# A minibinder against the VASt domain of VASCULAR ASSOCIATED DEATH 1

The target is the VASt domain of the chloroplastic protein VASCULAR ASSOCIATED DEATH 1 from Arabidopsis thaliana. Its partner here is a helical minibinder of 69 residues.

Target sequence: DFTKVAEAKFSIPVEEFFRLFFSDGAVSFVESFHKNCGDKEFRCTSWQPHEKLGHTRNVSFQHPIKIYFGAKFGGCQESQKFRMYRNSHLVIETSQEISDVPYADYFTVEGVWDLKRDCRDSVEGCILDVYVNVAFSKRTVWKGKIVQSTLEECREAYAHWIRMAHELLKQKK

Starting binder: DDEEFFEYFGPEEELREAPPEERDLAYRQFRAFKRALREHGGDLRAVARVLEREFGRRRARNILYYLGR

Predicted structure:
């Protein structure tokens, strides 16, 4: 069900990773990522504590759709939640609903960003694995193509995300 | 050809879970898309008009979105 679509290592603690890339103070990085993807109308709420879910927020944007000719945009609504386990393990879960693409009401795109402390030779770091599952609520003959297309887009987008993250860290040295 | 169809839509075993009418329609849509693309030299506007006439606007958009990638 879940497929790994990205992995990376970073030479920063788990807490610093969250601060730089996912905290409320990191919204400019998040917005820059979406602009790099061609997204418009980016909006992101603050993280809110939740008794049972940890912390939650919502992200929305318009994403370019390359159907045949010209440019068209489809709406994306993404709920996110995170849990931090001490300072050694961060899990961010995403659930994205896409509009204005064929069969949009048949599936959601579920993501898991799994970040674990990695301490080698007394050098503090972390390892990121990103997983995606295209979750269907209705059957369709197009399922295989939908999954293939979604995973391909995720791999490309998250490769860009990782490059941007490394560039930010390189500049801070 | 059937082999090319399965390259686009996935293995026959997975496709058997869908209603036969949907599979037959998908096959017809695939064949029409490939023919139109060949006949119009890759001109997607012309392909879109052909598919709209044969299948209607909604289905033509679906075909182009997933097969035209």
């Amino acid at each position: 069900d879940f497929t790994k679509v990205a992995e990376a290592k970073f030479s920063i603690p788990v807490e610093e990773f969250f601060r730089l890339f996912f905290s409320d103070g990191a919204v400019s990085f998040v917005e820059s990522f979406h602009k790099n993807c061609g997204d418009k109308e980016f909006r992101c709420t603050s993280w809110q504590p939740h008794e049972k879910l940890g912390h939650t927020r919502n992200v929305s944007f318009q994403h370019p759709i390359k159907i045949y000719f010209g440019a068209k945009f489809g709406g994306c609504q993404e709920s996110q939640k995170f849990r931090m386990y001490r300072n050694s393990h961060l899990v961010i879960e995403t659930s994205q609903e896409i509009s204005d693409v064929p069969y949009a009401d048949y599936f959601t795109v579920e993501g898991v960003w799994d970040l674990k402390r990695d301490c080698r030779d007394s050098v503090e770091g972390c390892i990121l694995d990103v997983y995606v599952n295209v979750a269907f609520s209705k059957r369709t003959v197009w399922k295989g193509k939908i999954v293939q297309s979604t995973l391909e887009e995720c791999r490309e987008a998250y490769a860009h995300w990782i490059r941007m993250a490394h560039e930010l860290l390189k500049q801070k040295k | 050809d059937d082999e090319e169809f399965f390259e686009y839509f996935g293995p026959e075993e997975e496709l058997r879970e869908a209603p036969p009418e949907e599979r037959d329609l998908a096959y017809r849509q695939f064949r029409a898309f490939k023919r139109a693309l060949r006949e119009h030299g890759g001109d997607l506007r012309a392909v879109a008009r052909v598919l709209e006439r044969e299948f209607g606007r909604r289905r033509a958009r679906n075909i182009l979105y997933y097969l035209g990638r």

The site on the target includes a hydrophobic loop bearing Ile65, Ile67, Tyr68 and Phe69, and another loop bearing Val101, Pro102 and Tyr103. A further stretch runs from Arg139 through Val141 into a helix that presents Trp142, Lys145 and Glu153.

At the start, the binder's fifth helix sets Tyr65 against target Ile65, Ile67, Val101 and Pro102, while binder Tyr66 spans target Pro102, Trp142, Lys145 and Ile146. Residues from the first three binder helices gather around target Val141.

All structures and binding effects described here come from computation rather than measurement. Each trial mutates the parent, the best design so far, and its mutations are carried forward only if the variant improves on it.

## Trial 1: F9Y, N62W and Y65V

Carrying F9Y, N62W and Y65V, the binder is predicted to interact far more weakly than the parent. In the parent, binder Phe9 rests on target Val141 and Trp142, while binder Asn62 and Tyr65 both meet target Pro102. The variant cannot be placed reliably on the target, so its contacts offer no way to apportion the loss.

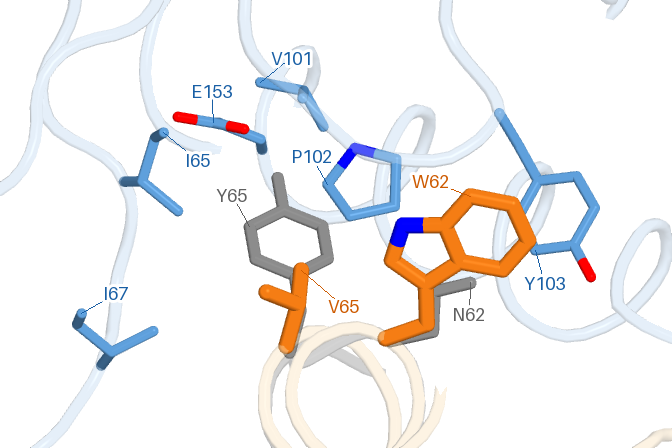
Y65V and N62W near target Ile65, Ile67, Val101 and Pro102, with old side chains in gray, new ones in orange and target residues in blue. Dashes in these pictures mark polar contacts in a single prediction; a bond that most other predictions lack is treated as absent in the text.

## Trial 2: R45E

R45E has essentially no predicted effect on binding. Both arginine and glutamate at this position in the binder's fourth helix lie against target Phe69, which suggests that the contact depends on their hydrocarbon stems more than their charge.

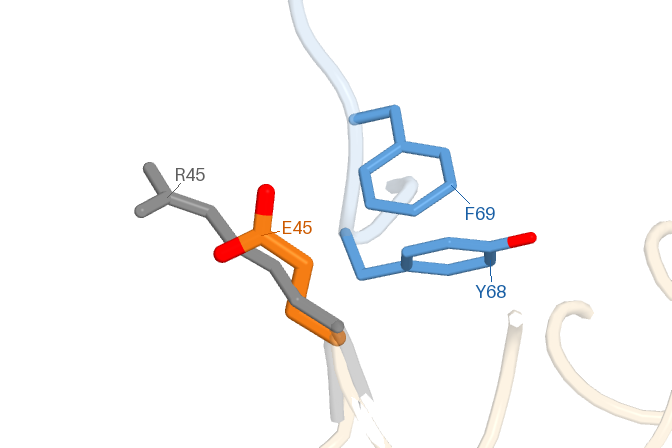
R45E beside target Tyr68 and Phe69, with the old binder superimposed on the new pose.

## Trial 3: F9V and Y65F

If F9V and Y65F were made, binding would be expected to stay about the same. Binder Phe65 keeps the tyrosine's hydrophobic partners, so the hydroxyl seems dispensable here. Binder Val9 leaves target Val141 but stays on Trp142 and gains a main-chain hydrogen bond with Gly144, while binder Glu14 pairs with target Lys143. Gains and losses may cancel.

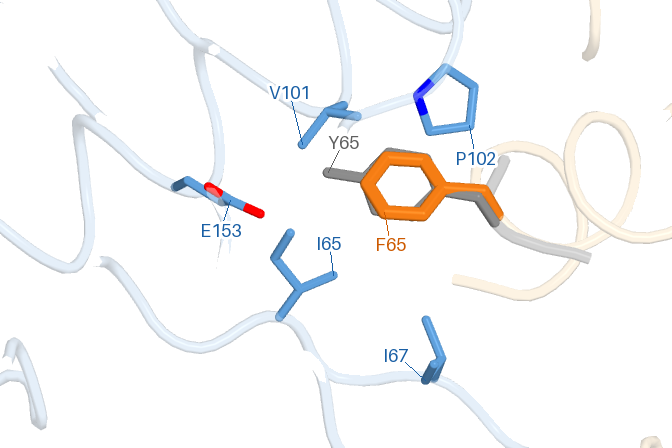
Y65F among target Ile65, Ile67, Val101 and Pro102.

## Trial 4: F9L, E22F and Y65I

With F9L, E22F and Y65I present, the binder's hold is predicted to loosen. The mutations remove aromatic rings from the interface and replace binder Glu22, a third-helix residue that only grazes target Thr140 and Val141. No dependable arrangement of the complex emerges, leaving the cause open.

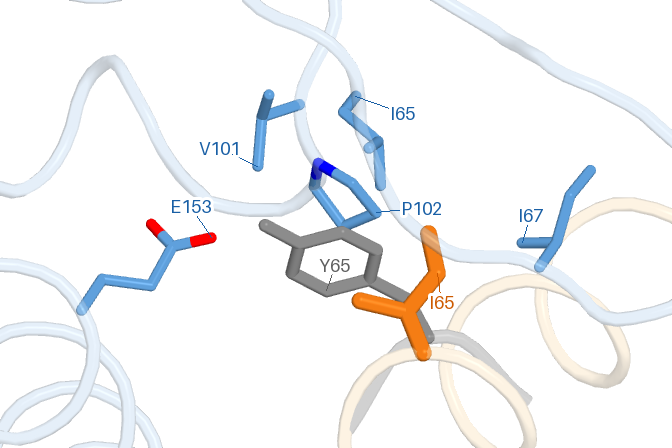
Y65I with target Ile65, Ile67, Val101 and Pro102.

## Trial 5: E17K and Y65V

All told, the variant with E17K and Y65V is computed to bind slightly more weakly. Glu17, in the binder's second helix, forms a salt bridge with target Arg139, whereas the like-charged lysine finds no lasting partner. The shorter binder Val65 no longer reaches target Val101. Either loss could contribute, perhaps cushioned by a new salt bridge from binder Glu22 to target Arg139.

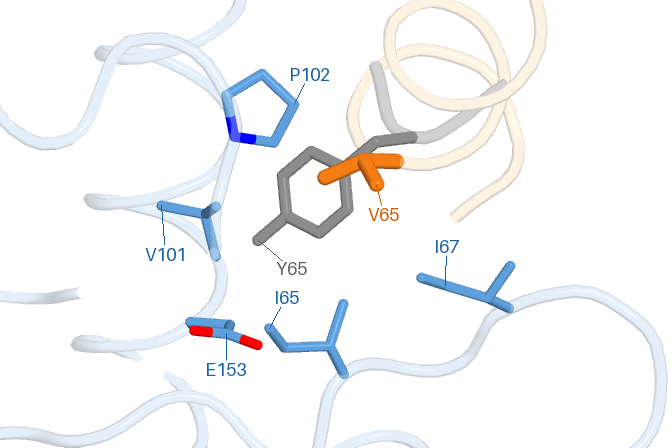
Y65V with target Ile65, Ile67, Val101 and Pro102.

## Trial 6: L64W

The L64W variant has lower predicted affinity than the parent. Leu64, in the binder's fifth helix, leans on target Tyr68, and tryptophan extends that contact to Ile67. Nearby contacts shift, with binder Ala48 replacing Arg45 against target Phe69. The large ring may force a poorer fit despite reaching more of the loop.

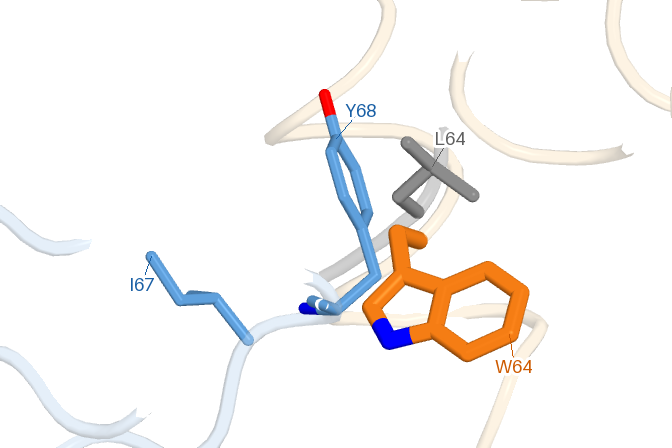
L64W beside target Ile67 and Tyr68.

## Trial 7: R45E and R69P

Carrying R45E and R69P, the binder forms a modelled interaction about as strong as the parent's. Binder Glu45 again meets target Phe69. At the binder's C terminus, proline gives up the arginine's contact with target Ser149 and its salt bridge with Glu153. That ion pair apparently adds little, as is common at flexible chain ends.

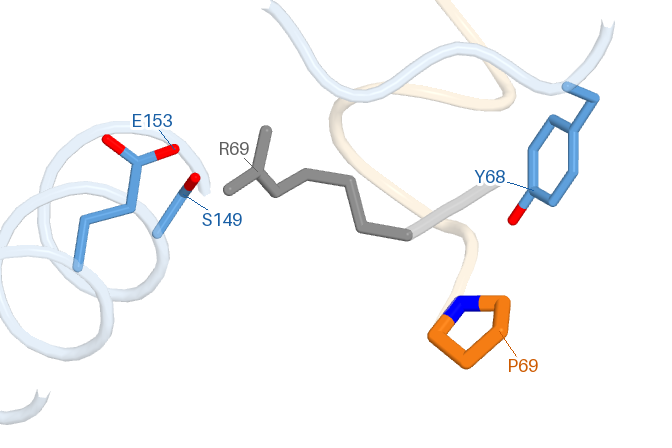
R69P with target Tyr68, Ser149 and Glu153.

## Trial 8: A18Y and R69P

A18Y with R69P greatly improves predicted binding, and this variant becomes the parent. Ala18, in a binder loop, touches only target Val141. Tyrosine lies along Arg139, Thr140 and Val141 and forms a hydrogen bond to the Thr140 backbone. Binder Pro69 has no steady partner and appears neutral in the preceding trial, so the tyrosine is the likely source of the gain, although it is not tested alone.

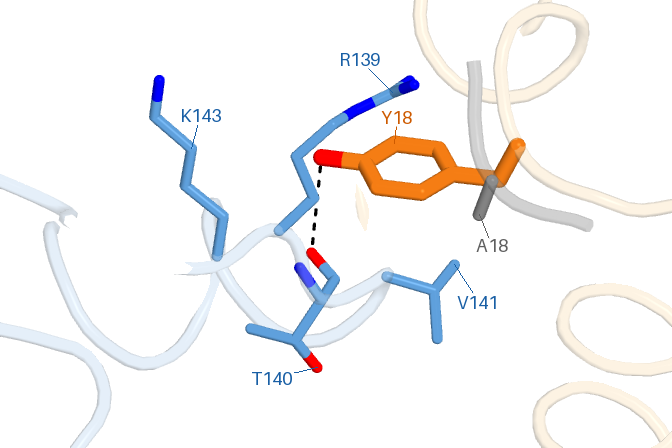
A18Y beside target Arg139, Thr140 and Val141.

## Trial 9: Q29E

If Q29E were made, binding would be expected to improve slightly, and the mutation is kept. Glutamine and glutamate in the binder's third helix both merely brush target Trp142, so the contacts do not explain the gain. Longer-range attraction to the basic residues in this part of the target is one possibility.

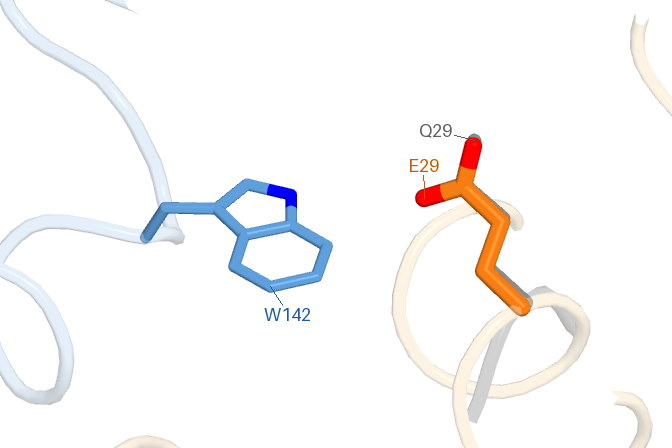
Q29E near target Trp142.

## Trial 10: F9N, E22L and N62V

With F9N, E22L and N62V in place, the predicted hold loosens sharply. In the current parent, binder Phe9 covers target Trp142, binder Glu22 hydrogen-bonds to the backbone of target Val141, and binder Asn62 meets target Pro102 and Tyr103. Asparagine offers less nonpolar surface than phenylalanine, and a leucine side chain cannot form hydrogen bonds. Without a trustworthy model of the variant complex, these remain only possible causes.

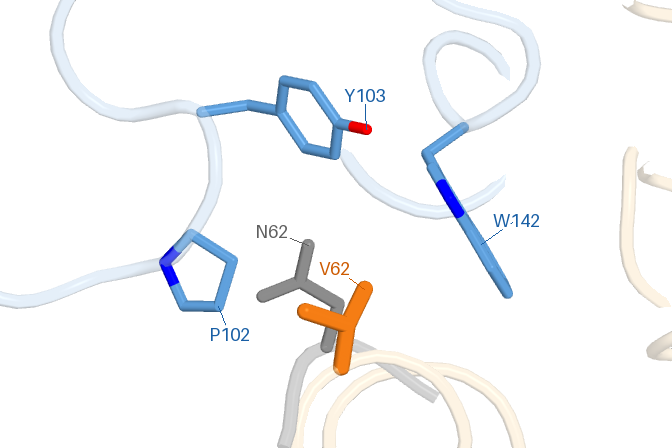
N62V with target Pro102, Tyr103 and Trp142.

## Trial 11: A48V and Y65F

Overall, the variant with A48V and Y65F is predicted to bind more weakly. In the binder's fourth helix, Val48 adds target Phe69 to the alanine's contact with Tyr68, while binder Phe65 keeps the tyrosine's partners. Elsewhere, binder Ala26 and Ile63 lose touch with target Val141 and Trp142, respectively. The binder may sit differently, but neither mutation is isolated as the cause.

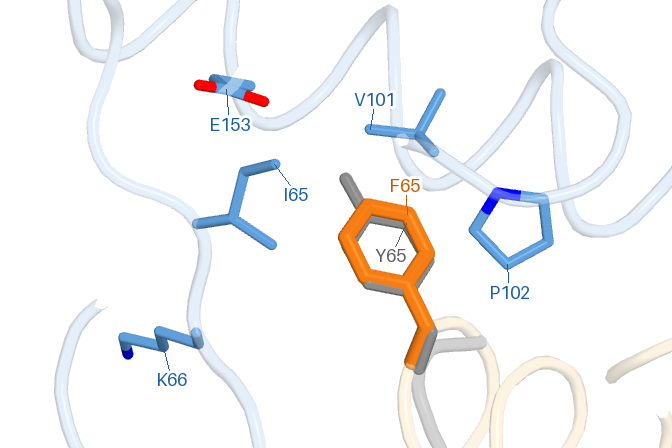
Y65F near target Ile65, Val101 and Pro102.

## Trial 12: Y8D, E52I and I63T

The variant with Y8D, E52I and I63T has higher computed affinity and becomes the parent. In the binder's first helix, Tyr8 simply rests on target Lys145, whereas aspartate adds a salt bridge and a main-chain hydrogen bond. In the fourth helix, Glu52 scarcely reaches target Tyr68, whereas isoleucine settles against target Phe69. Binder Thr63 preserves the isoleucine's contact with target Trp142.

Binder Arg57 and Arg61 also gain contacts with target Phe69. An acid facing a lysine and a hydrocarbon facing an aromatic ring are both plausible benefits, but the credit belongs to the mutations as a set.

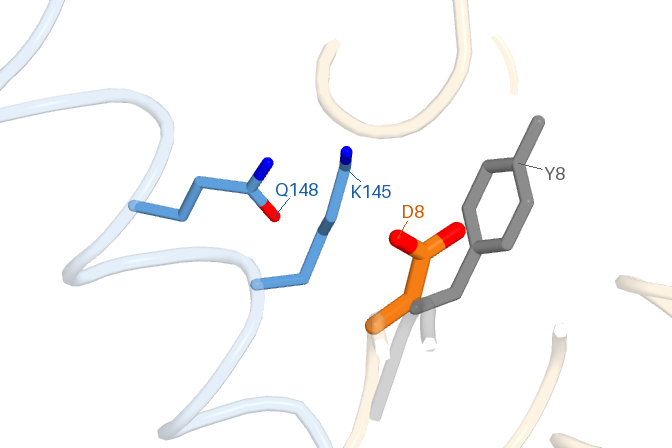
Y8D beside target Lys145 and Gln148.

## Trial 13: Y18F and L64V

Carrying Y18F and L64V, the binder forms a weaker predicted interaction than the parent. Binder Phe18 still covers target Arg139 through Val141 but lacks the hydroxyl, and the bond to the Thr140 backbone disappears. Binder Val64 falls short of target Phe69, which the leucine reaches. Binder Glu22 and Ile52 also disengage, so both patches suffer and either mutation could be responsible.

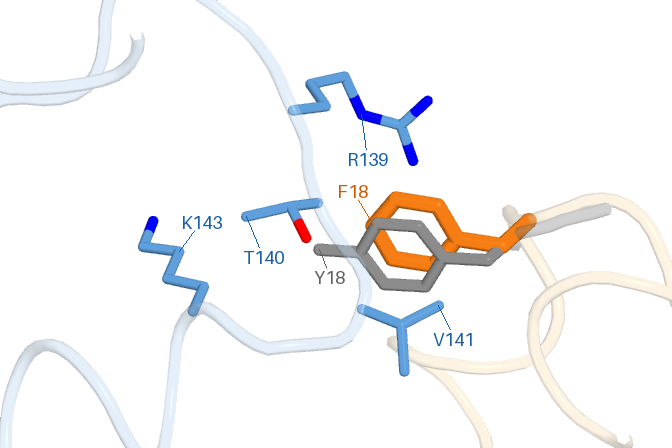
Y18F beside target Arg139, Thr140 and Val141.

## Trial 14: R61E

R61E leaves predicted binding about unchanged. Arg61, in the binder's fifth helix, lies over target Ile67, Phe69 and Gly70 and hydrogen-bonds to the backbone of Phe69 and Ala71. Glutamate makes only glancing contact. New packing of binder Leu44 and Ala48 against the same loop may compensate, or the arginine may contribute less than its contacts suggest.

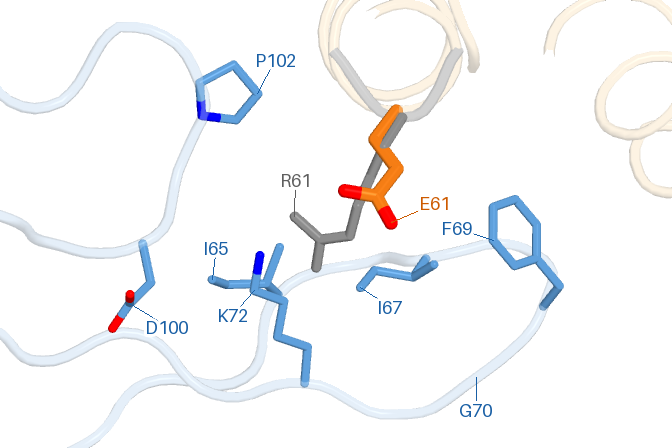
R61E with target Ile67, Phe69, Gly70 and Lys72.

## Trial 15: E22M, A48L and R57N

If E22M, A48L and R57N were made, binding would be expected to suffer severely. Binder Met22 still touches target Val141 but loses the glutamate's hydrogen bond to its backbone. Binder Leu48 presses onto target Phe69, which alanine hardly reaches, while binder Asn57 and Ile52 are no longer on that ring. Lost polar pairing and crowding at the loop are both plausible, and this trial cannot separate them.

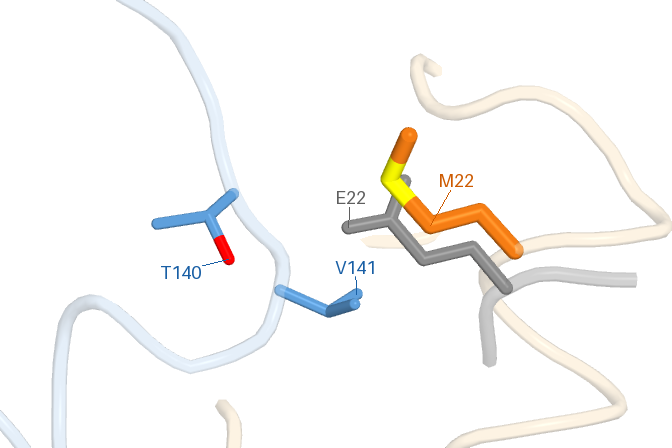
E22M beside target Thr140 and Val141.

## Trial 16: R61W

With R61W present, the binder's grip is predicted to hold about steady. Tryptophan keeps a hydrogen bond to the backbone of target Phe69, gives up the one to Ala71, and shifts its packing from Ile67 toward Val101 and Pro102. Since basic, acidic and aromatic side chains fare alike, binder position 61 appears permissive.

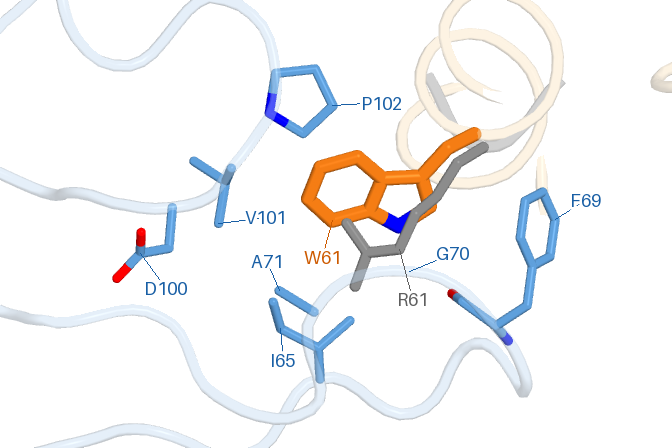
R61W among target Phe69, Gly70, Ala71, Val101 and Pro102.

## Trial 17: Y65M

On balance, the Y65M variant is computed to bind much as the parent does. Binder Met65 retains target Val101 and Pro102 but lets go of Ile65 and Ile67, while binder Arg59 and Asn62 pick up target Tyr103. A flexible hydrophobic chain seems able to substitute for the ring.

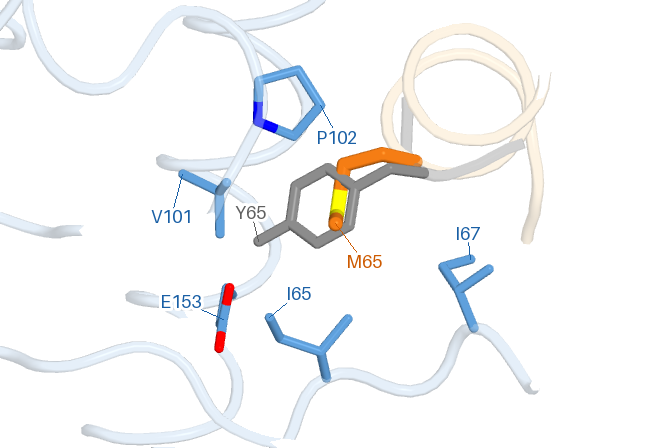
Y65M with target Ile65, Ile67, Val101 and Pro102.

## Trial 18: L67Y

The L67Y variant has far lower predicted affinity than the parent. Leucine and tyrosine at this fifth-helix position both contact target Trp142 and Lys145, but in the variant binder Thr63 leaves target Trp142 and binder Tyr65 leaves target Ile67. The larger ring may lever the helix out of place, though these modest changes do not fully explain so large a loss.

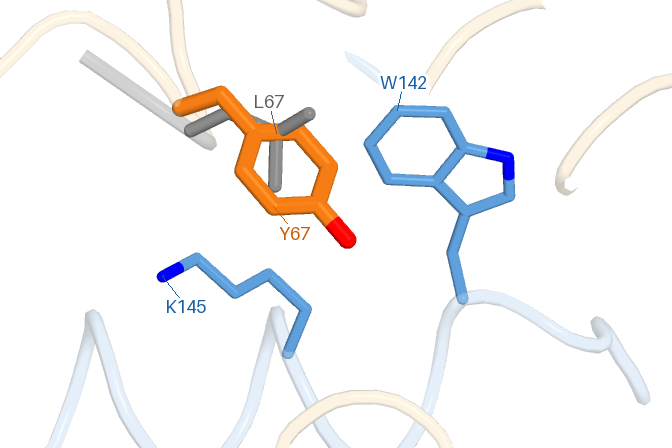
L67Y beside target Trp142 and Lys145.

## The resulting design

The best design is the parent established in trial 12. It carries Y8D, A18Y, Q29E, E52I, I63T and R69P. Its interface is modelled with confidence, and its predicted binding is far better than that of the starting binder.

Final binder: DDEEFFEDFGPEEELREYPPEERDLAYREFRAFKRALREHGGDLRAVARVLIREFGRRRARNTLYYLGP

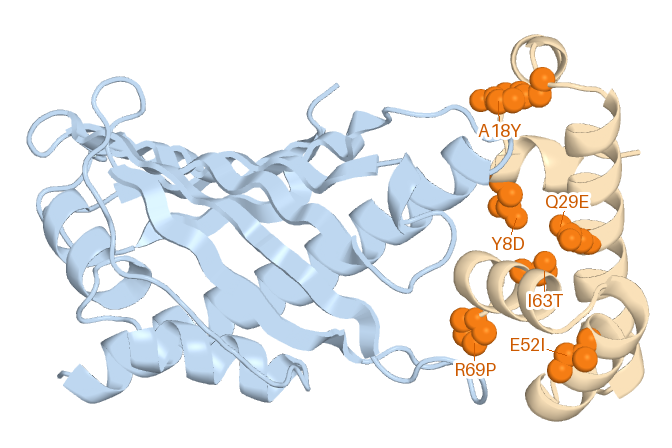
The whole final complex, with the target in pale blue, the binder in pale orange and side chains that differ from the start as orange spheres.

## What this target wants from a binder

Along target Arg139 to Val141, the predictions favor packing combined with hydrogen bonds to the backbone. Tyrosine at binder position 18 supplies both, supported by glutamates at 17 and 22. They also favor glutamate at 29, slightly, and the combination of aspartate at 8 facing target Lys145, isoleucine at 52 facing target Phe69 and threonine at 63.

The binder's fifth helix ties the parts of the site together. The favored design has leucine at 64 against target Phe69, tyrosine at 65 against target Val101 and Pro102, where methionine does about as well, and leucine at 67 joining binder Phe9 on target Trp142. Binder Tyr66 bridges target Pro102 and the target helix, although no mutation tests its importance. Binder positions 45, 61 and 69 appear tolerant.

The predictions most clearly disfavor bulky aromatics in place of binder Leu64 and Leu67. Hydrophobic replacements at binder positions 22 and 62, larger residues at 48, and valine or isoleucine at 65 also occur only in variants predicted to bind more weakly. These always come with other mutations, so the case for avoiding them is less certain.